Engineer: The target is acyl carrier protein from Synechococcus sp.: MSQEILEKVRSIVAEQLSVDAAEVKPESNFQNDLGADSLDTVELVMALEEAFDIEIPDEAAEGIATVGDAVSYIQEKKG

The starting nanobody, numbered sequentially, is: QVQLVESGGGLVQAGGSLRLSCAASGFDFSKIEAHWYRQAPGKEREWVAAILAVDDPTHYADSVKGRFTISRDNAKNTVYLQMNSLKPEDTAVYYCNVLDFISDYTAEEYWGQGTQVTVSS

Folding the sequences together gives this model.
């Protein structure tokens, strides 16, 4: 189940963006809801790549606006 | 049908207590995560507390830690916010928010209508 992926993503996002993990929802938009700027977004993508041992090309990163988008991408790459 | 109904708001003196309830019908309580938010006049809505689905971990905003307690009663399909040591700055409309997980990475988000809490000095 991807519940483990979601919780790991929530933890990573919470740490990178200095918010409580409980505030990080599947529908949370990194920029609009969680206050990420462009540097935060780059660092977040890099943290996700490292944590899950995957590659997130720039084109794919552009399609990752919400927490759920990130989880869906990771699930597809690992599955 | 899915329904969220908040209750328990009202007028209370500073230092007092209130317990808010959010009756949540139409949900599988084993798969929901619940939150309380509040919005004071002229301010943006702010997160207050959460209770997560698995093993009921609880989280709180710094402004309410030690004073507020979120809990739930699965038999009654109800989420609670116990508010103690209330301050005038706690005055706000309090909203129940439920995430109903329909898959591993998708939840449907539901909001209640809100309940007014007014703390007089």
């Amino acid at each position: 189940m991807s519940q483990e992926i979601l919780e790991k993503v929530r933890s990573i996002v919470a740490e990178q963006l200095s918010v409580d993990a409980a505030e990080v929802k599947p529908e949370s938009n990194f920029q609009n809801d969680l206050g990420a700027d462009s540097l935060d977004t780059v660092e977040l993508v890099m943290a996700l790549e490292e944590a899950f041992d995957i590659e997130i090309p720039d084109e794919a990163a552009e399609g990752i606006a919400t927490v759920g988008d990130a989880v869906s991408y990771i699930q597809e790459k690992k599955g | 049908q899915v329904q969220l109904v908040e209750s328990g708001g009202g007028l209370v003196q500073a230092g007092g207590s209130l317990r808010l309830s959010c009756a949540a019908s139409g949900f599988d309580f084993s798969k929901i995560e619940a939150h309380w938010y509040r919005q004071a006049p002229g301010k943006e809505r702010e997160w207050v507390a959460a209770i997560l689905a698995v093993d009921d971990p609880t989280h709180y905003a710094d402004s309410v830690k030690g004073r507020f307690t979120i809990s739930r009663d699965n038999a009654k399909n109800t989420v609670y916010l116990q508010m103690n040591s209330l301050k005038p700055e706690d005055t706000a409309v309090y909203y129940c928010n439920v995430l109903d997980f329909i898959s591993d990475y998708t939840a449907e988000e539901y909001w209640g209508q809100g309940t007014q809490v007014t703390v007089s000095s």

Analyst: Every structure and binding verdict here comes from computation, not experiment.

Engineer: The first step changes the binder with E33I and T106Y. E33, in CDR1, forms a salt bridge with target R10, while T106, in CDR3, grazes target E27. Does this variant bind less well?

Analyst: Yes, less well by prediction, and it has no reliable pose. Isoleucine cannot pair with arginine's charge, though the bulky tyrosine may also matter.

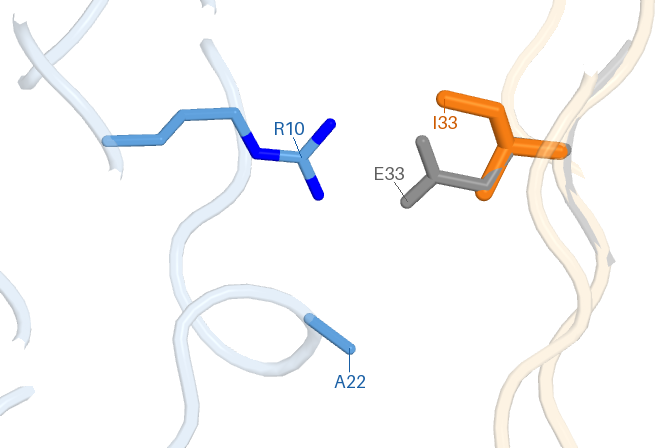
E33I near target R10 and A22, with old side chains gray, new ones orange and target residues blue. In every panel, a dashed line is a polar contact in that particular model; some don't hold up in repeat predictions, and the text doesn't count them.

Engineer: Rate Y105D with A107F, both in CDR3. Y105 rests against target V71 and S72, and A107 has a backbone hydrogen bond to target E27.

Analyst: Most likely harmful, with no convincing placement predicted. Aspartate may suit the valine's nonpolar surface poorly, or phenylalanine may crowd the backbone bond.

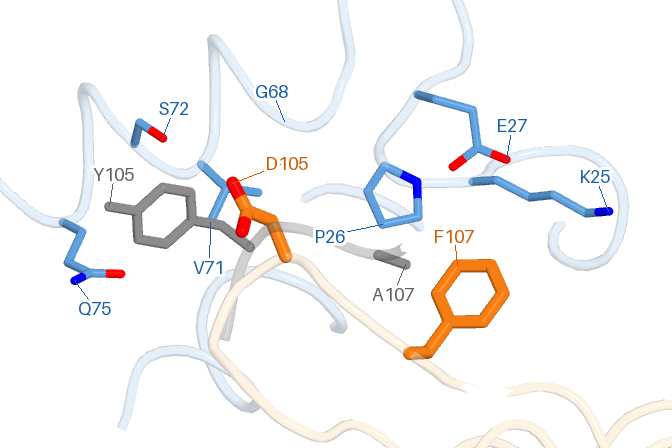
Y105D and A107F near target E27, V71 and S72.

Engineer: Sort H59N with D104Y: stronger, weaker or unchanged? H59, in CDR2, touches target A22, and D104, in CDR3, meets target M1 and S2.

Analyst: Weaker, as modelled, and its position is uncertain. Asparagine offers less packing surface and tyrosine needs more room, but their effects cannot be separated.

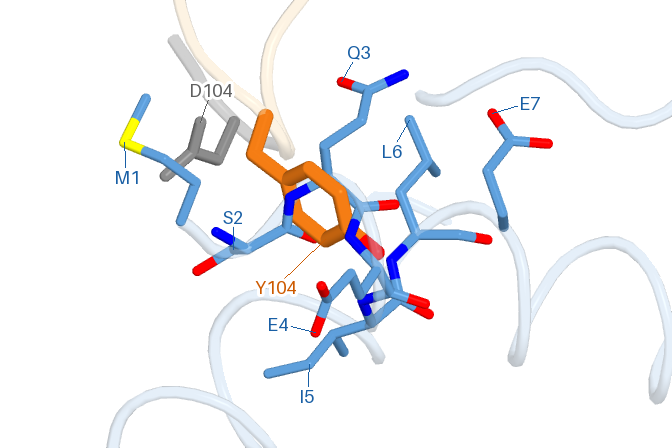
D104Y near target M1 and S2.

Engineer: Does H59N with N97D favor binding? H59 again starts against target A22, and N97, in CDR3, hydrogen bonds to target K25.

Analyst: The pair is predicted to disfavor it, leaving no dependable pose. Aspartate could in principle pair with lysine, so some suspicion falls on the recurring H59N.

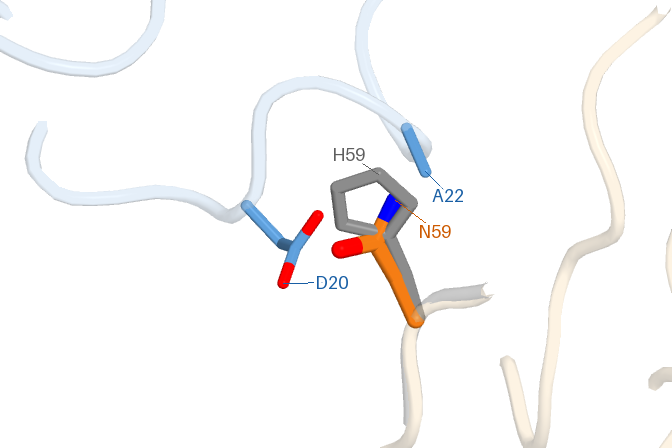
H59N near target D20 and A22.

Engineer: What do L52F and D100E do to affinity? L52, in CDR2, just reaches target R10, and D100, in CDR3, has no consistent contact.

Analyst: They raise predicted affinity, and this becomes the template. F52 lies against target E7, R10 and A21, while E100 stays unengaged. The pose shifts: binder A53 gains a backbone hydrogen bond to target E7, V54 meets target E4, and framework W47 meets target A21. Binder Y37 loses its hydrogen bond to target K25, W47 leaves target E23, and H59 leaves target A22. The broad ring plausibly covers the helix better than leucine, although it is not tested alone.

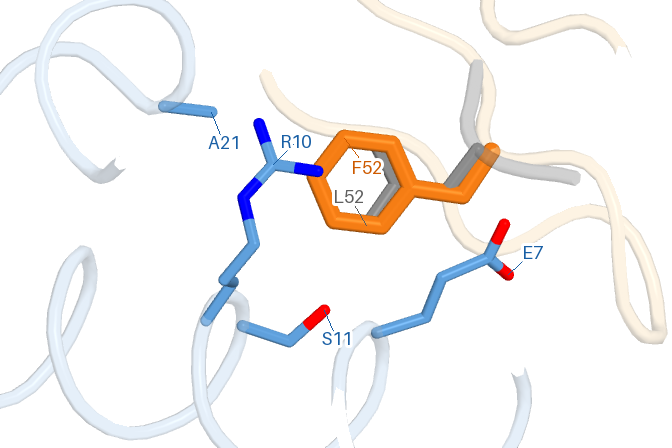
L52F with target E7, R10, S11 and A21.

Engineer: Would K31T with E33D improve the binder? K31, in CDR1, brushes target Q3. E33 bridges to target R10 but also sits near the like-charged target E7.

Analyst: Probably not; the prediction is far worse, with no trustworthy pose. Aspartate keeps the charge but may be too short for the bridge, and threonine could contribute.

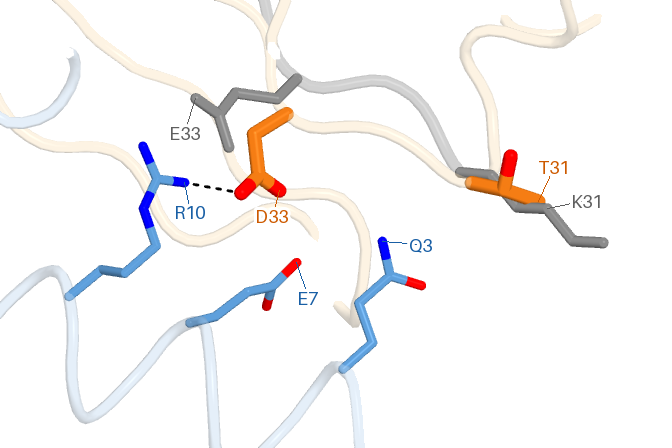
K31T and E33D near target Q3, E7 and R10.

Engineer: Next are F101N and Y105W, in CDR3. F101 skims target Q3 and R10, and Y105 now leans on target P26. Is binding weaker than the template's?

Analyst: No, it is predicted to be stronger, so both changes carry forward. W105 covers target P26 and G68, N101 makes no lasting contact, and binder H59 picks up target E15. The larger ring may help, but so may removing a poorly engaged phenylalanine.

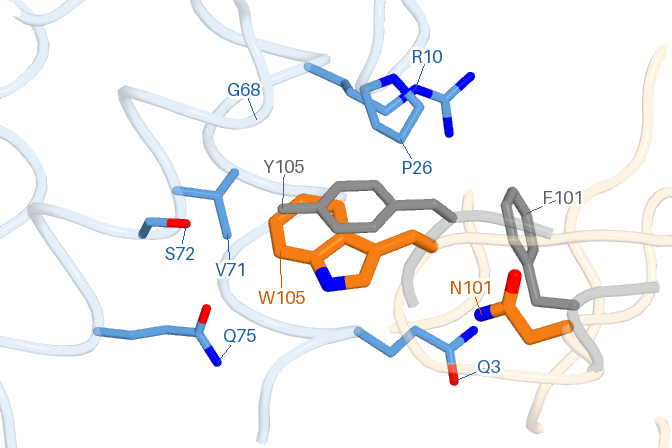
F101N and Y105W near target R10, P26 and G68.

Engineer: Rate K31R with W105R. K31 now has a backbone hydrogen bond to target Q3, and W105 sits over target P26 and G68.

Analyst: Very harmful, most likely; the model cannot place it with confidence. A flexible, charged arginine may be a poor substitute for a ring against proline, though K31R is also suspect.

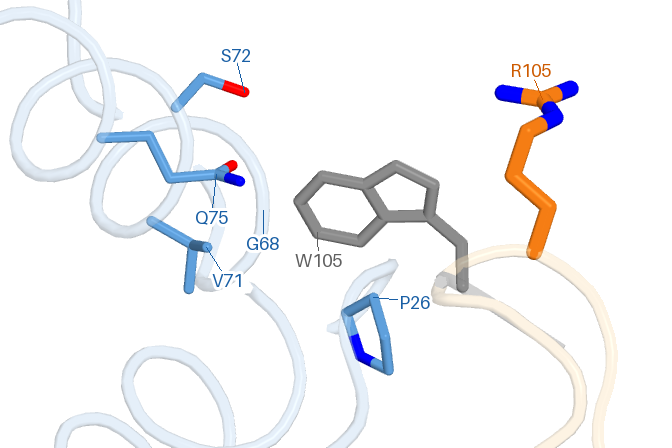
W105R near target P26 and G68.

Engineer: Where do A50S and A53L, both in CDR2, fall? A50 lightly touches target A21, and A53's backbone bonds to target E7.

Analyst: Among the much weaker predicted binders, without a settled pose. Leucine may crowd that close backbone approach, or serine may bury an unpaired hydroxyl.

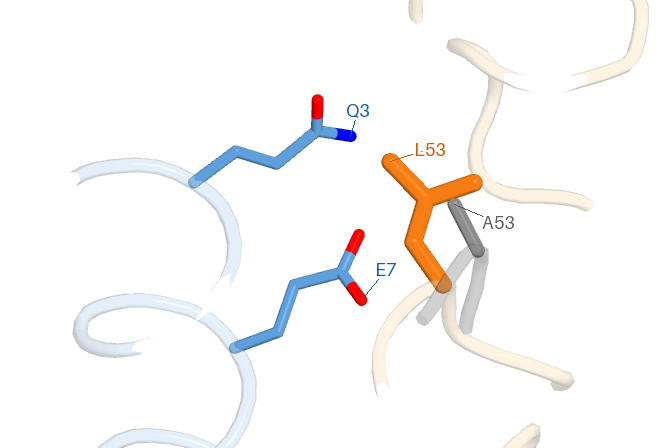
A53L near target Q3 and E7.

Engineer: Comment on K31F with F52I. K31 bonds through its backbone to target Q3, and F52 spans target E7, R10, S11 and A21.

Analyst: They strongly disfavor computed binding, and no clear arrangement emerges. Branched isoleucine probably cannot cover what the flat ring does, though position 31 changes too.

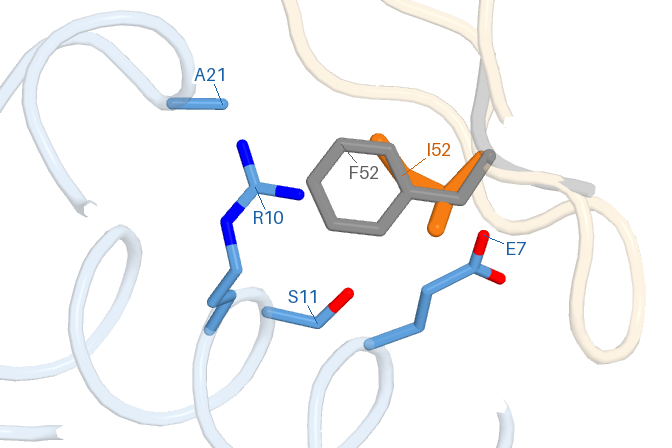
F52I with target E7, R10, S11 and A21.

Engineer: How do F52L and W105Y affect affinity? They restore the starting residues, replacing F52 on target E7, R10, S11 and A21, and W105 on target P26 and G68.

Analyst: Predicted affinity falls sharply, and the pose becomes unreliable. Tyrosine still supplies a ring, so losing the aromatic face at 52 seems the likelier cause.

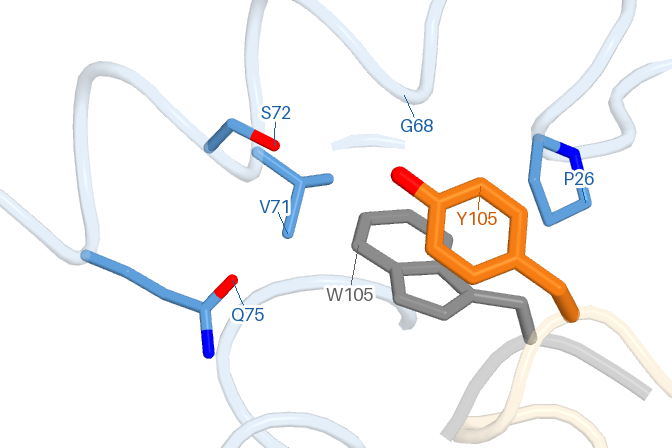
W105Y near target P26 and G68.

Engineer: Would K31H with E33S be an improvement? K31 has the backbone bond to target Q3, and E33 pairs with target R10 close to target E7.

Analyst: Probably not; it looks far worse in the model, with no credible placement. Serine removes the repulsion but also the salt bridge, which may matter more. Histidine's share is unknown.

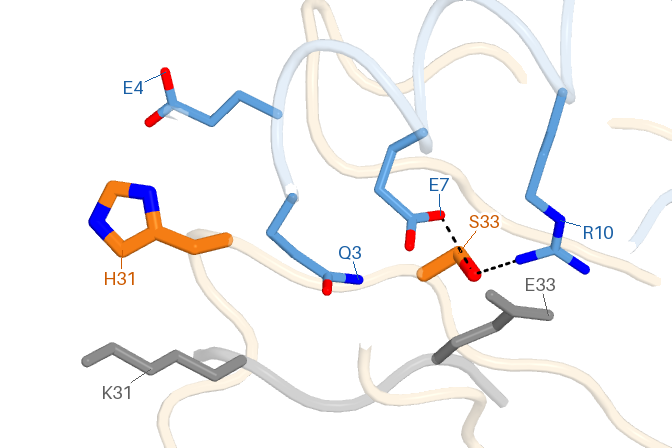
K31H and E33S near target Q3, E7 and R10.

Engineer: Does H35Y with A50M bind less well? H35, in CDR1, contacts target A22, and A50 sits at the edge of target A21.

Analyst: Yes, much less well by prediction, and the pose is undetermined. Both side chains grow, perhaps overfilling the space around the target's two alanines.

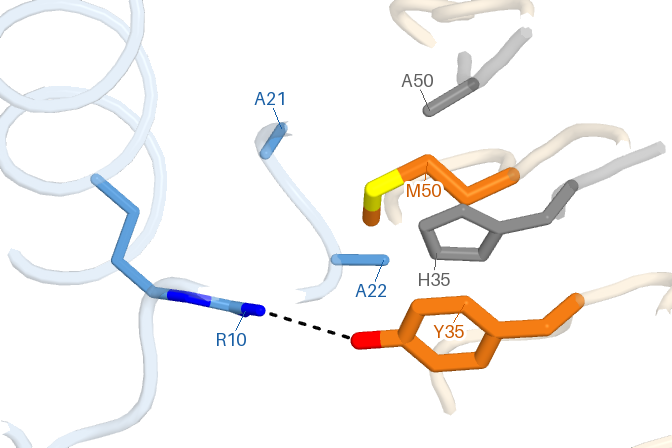
H35Y and A50M near target A21 and A22.

Engineer: Rate K31H with E33D, again altering the residues that bond to target Q3 and R10.

Analyst: Most likely very harmful, with no firm pose predicted. Every replacement of E33 accompanies a loss, suggesting both charge and reach matter, but each comes with another change.

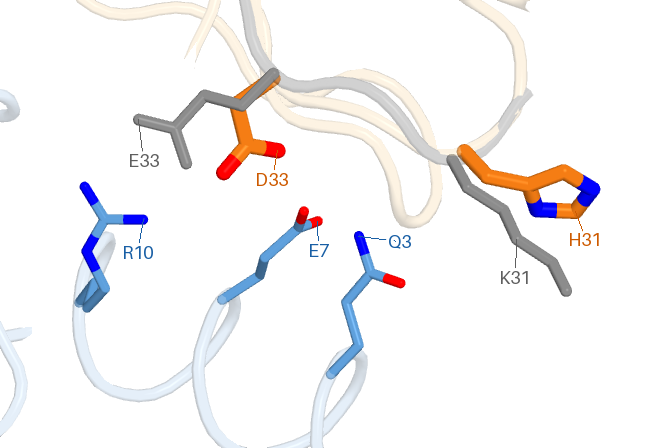
K31H and E33D near target Q3, E7 and R10.

Engineer: Sort P57L with W105Y. P57, in CDR2, makes slight contact with target S11, and W105 covers target P26 and G68.

Analyst: About unchanged in the prediction, so the template stays. L57 only grazes target E7, K8 and S11. Y105 meets target M1, P26 and E27, binder I102 reaches target P26, and binder D55 comes near the like-charged target E4. Gains and costs may cancel. Tyrosine looks acceptable, which points further toward F52L in that earlier pairing.

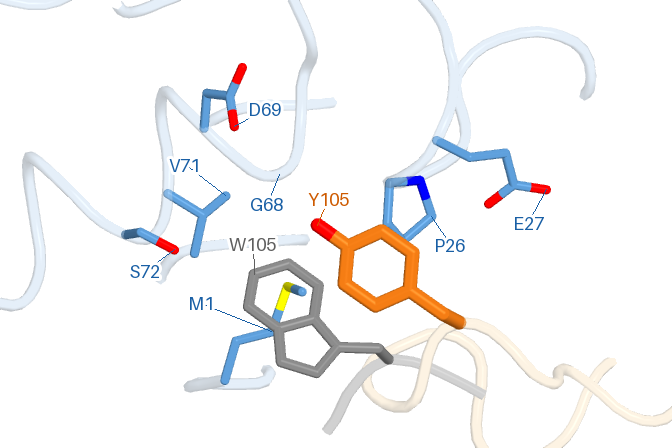
W105Y with target M1, P26, E27 and G68.

Engineer: Do F52L and V54I favor binding? F52 lies across target E7, R10, S11 and A21. V54, also in CDR2, touches target E4 and E7, with a backbone hydrogen bond to the latter.

Analyst: They are predicted to disfavor it heavily, and no pose holds up. Losing the ring again looks costly, though isoleucine's extra bulk might interfere too.

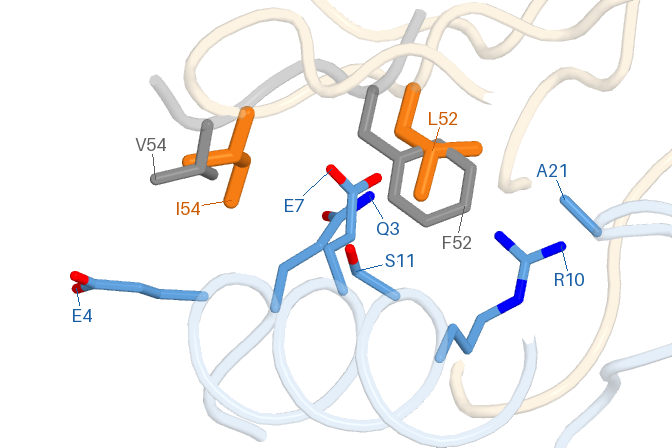
F52L and V54I near target E4, E7, R10 and A21.

Engineer: What happens to affinity with A53I and H59R? A53's backbone bonds to target E7. H59 hydrogen bonds to target S11 and E15, and fits against both and target A21.

Analyst: Expected affinity drops steeply, and the placement is doubtful. Arginine could complement glutamate, but may not fit histidine's niche. Isoleucine, like leucine, may be too large at 53.

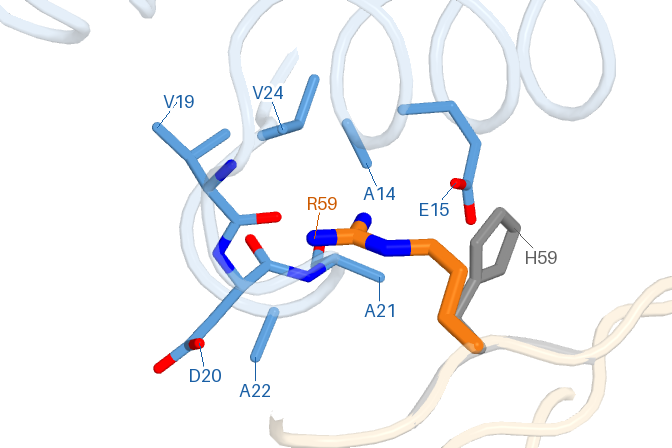
H59R near target E15 and A21.

Engineer: Would F52E with D104S make a better binder? F52 covers target E7, R10, S11 and A21, while D104 now has no regular partner.

Analyst: Probably not; it is modelled as far worse and lacks a believable pose. Glutamate might pair with target R10, but it gives up the ring and brings negative charge near target E7, the more plausible problem.

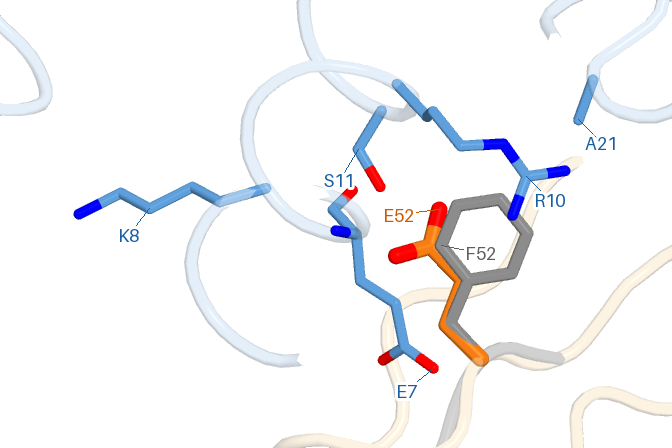
F52E with target E7, R10, S11 and A21.

Engineer: Now take W105Y with T106S. W105 rests on target P26 and G68, and T106 has no persistent contact. Is binding weaker than the template's?

Analyst: No, predicted binding improves, and this becomes the template. Y105 meets target M1, P26 and E27, and binder I102 joins it at target P26, while H59 loses its packing against target E15. S106 stays unengaged. Tyrosine makes the same contacts alongside P57L without a gain, so they do not explain the difference. Serine may ease the loop's shape, or keeping P57 may matter.

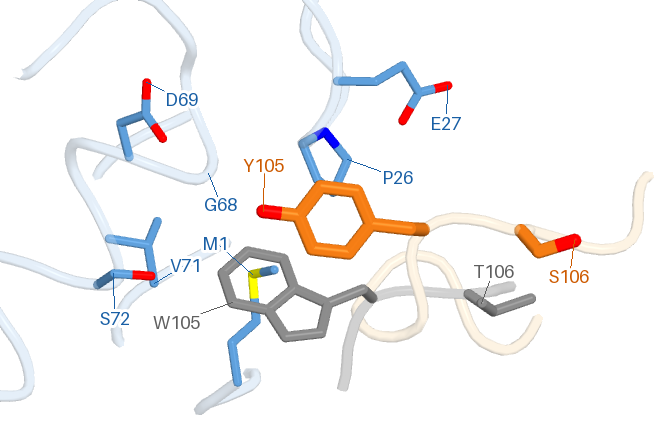
W105Y and T106S near target M1, P26 and E27.

Engineer: Which design is best overall?

Analyst: That last one, with L52F, D100E, F101N and T106S, and tyrosine restored at 105. It is predicted to bind far better than the start, with moderate confidence in the interface. Its sequence is: QVQLVESGGGLVQAGGSLRLSCAASGFDFSKIEAHWYRQAPGKEREWVAAIFAVDDPTHYADSVKGRFTISRDNAKNTVYLQMNSLKPEDTAVYYCNVLENISDYSAEEYWGQGTQVTVSS

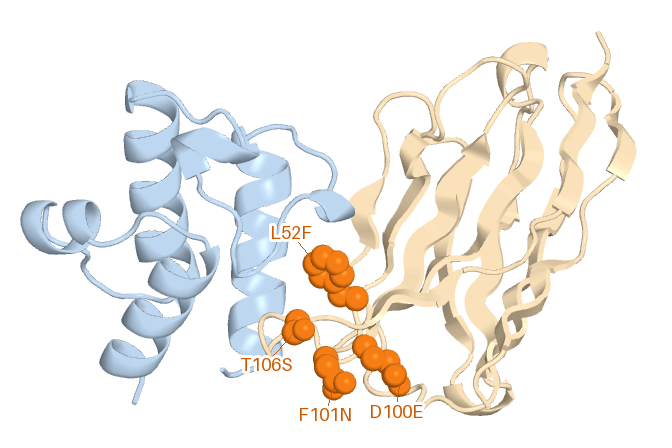
The final complex, target pale blue and binder pale orange, with side chains that differ from the start as orange spheres.

Engineer: What does this target want from a binder?

Analyst: The predictions favor a phenylalanine at binder position 52, spread over target E7, R10, S11 and A21, and a glutamate at 33 reaching target R10. They favor compact A53 and V54, whose backbones bond to target E7, and K31, whose backbone bonds to target Q3. Binder H35, W47 and H59 cover the area around target A21 and A22, with H59 also bonding to target S11. In CDR3, tyrosine or tryptophan suits 105 against target P26; in the final design, I102 shares that proline and S103 touches target M1.

They argue against losing the ring at 52, shortening or neutralizing E33, putting charge at 105, and adding bulk around 35, 50 and 53. Since all changes come in pairs, each single-position preference remains an inference.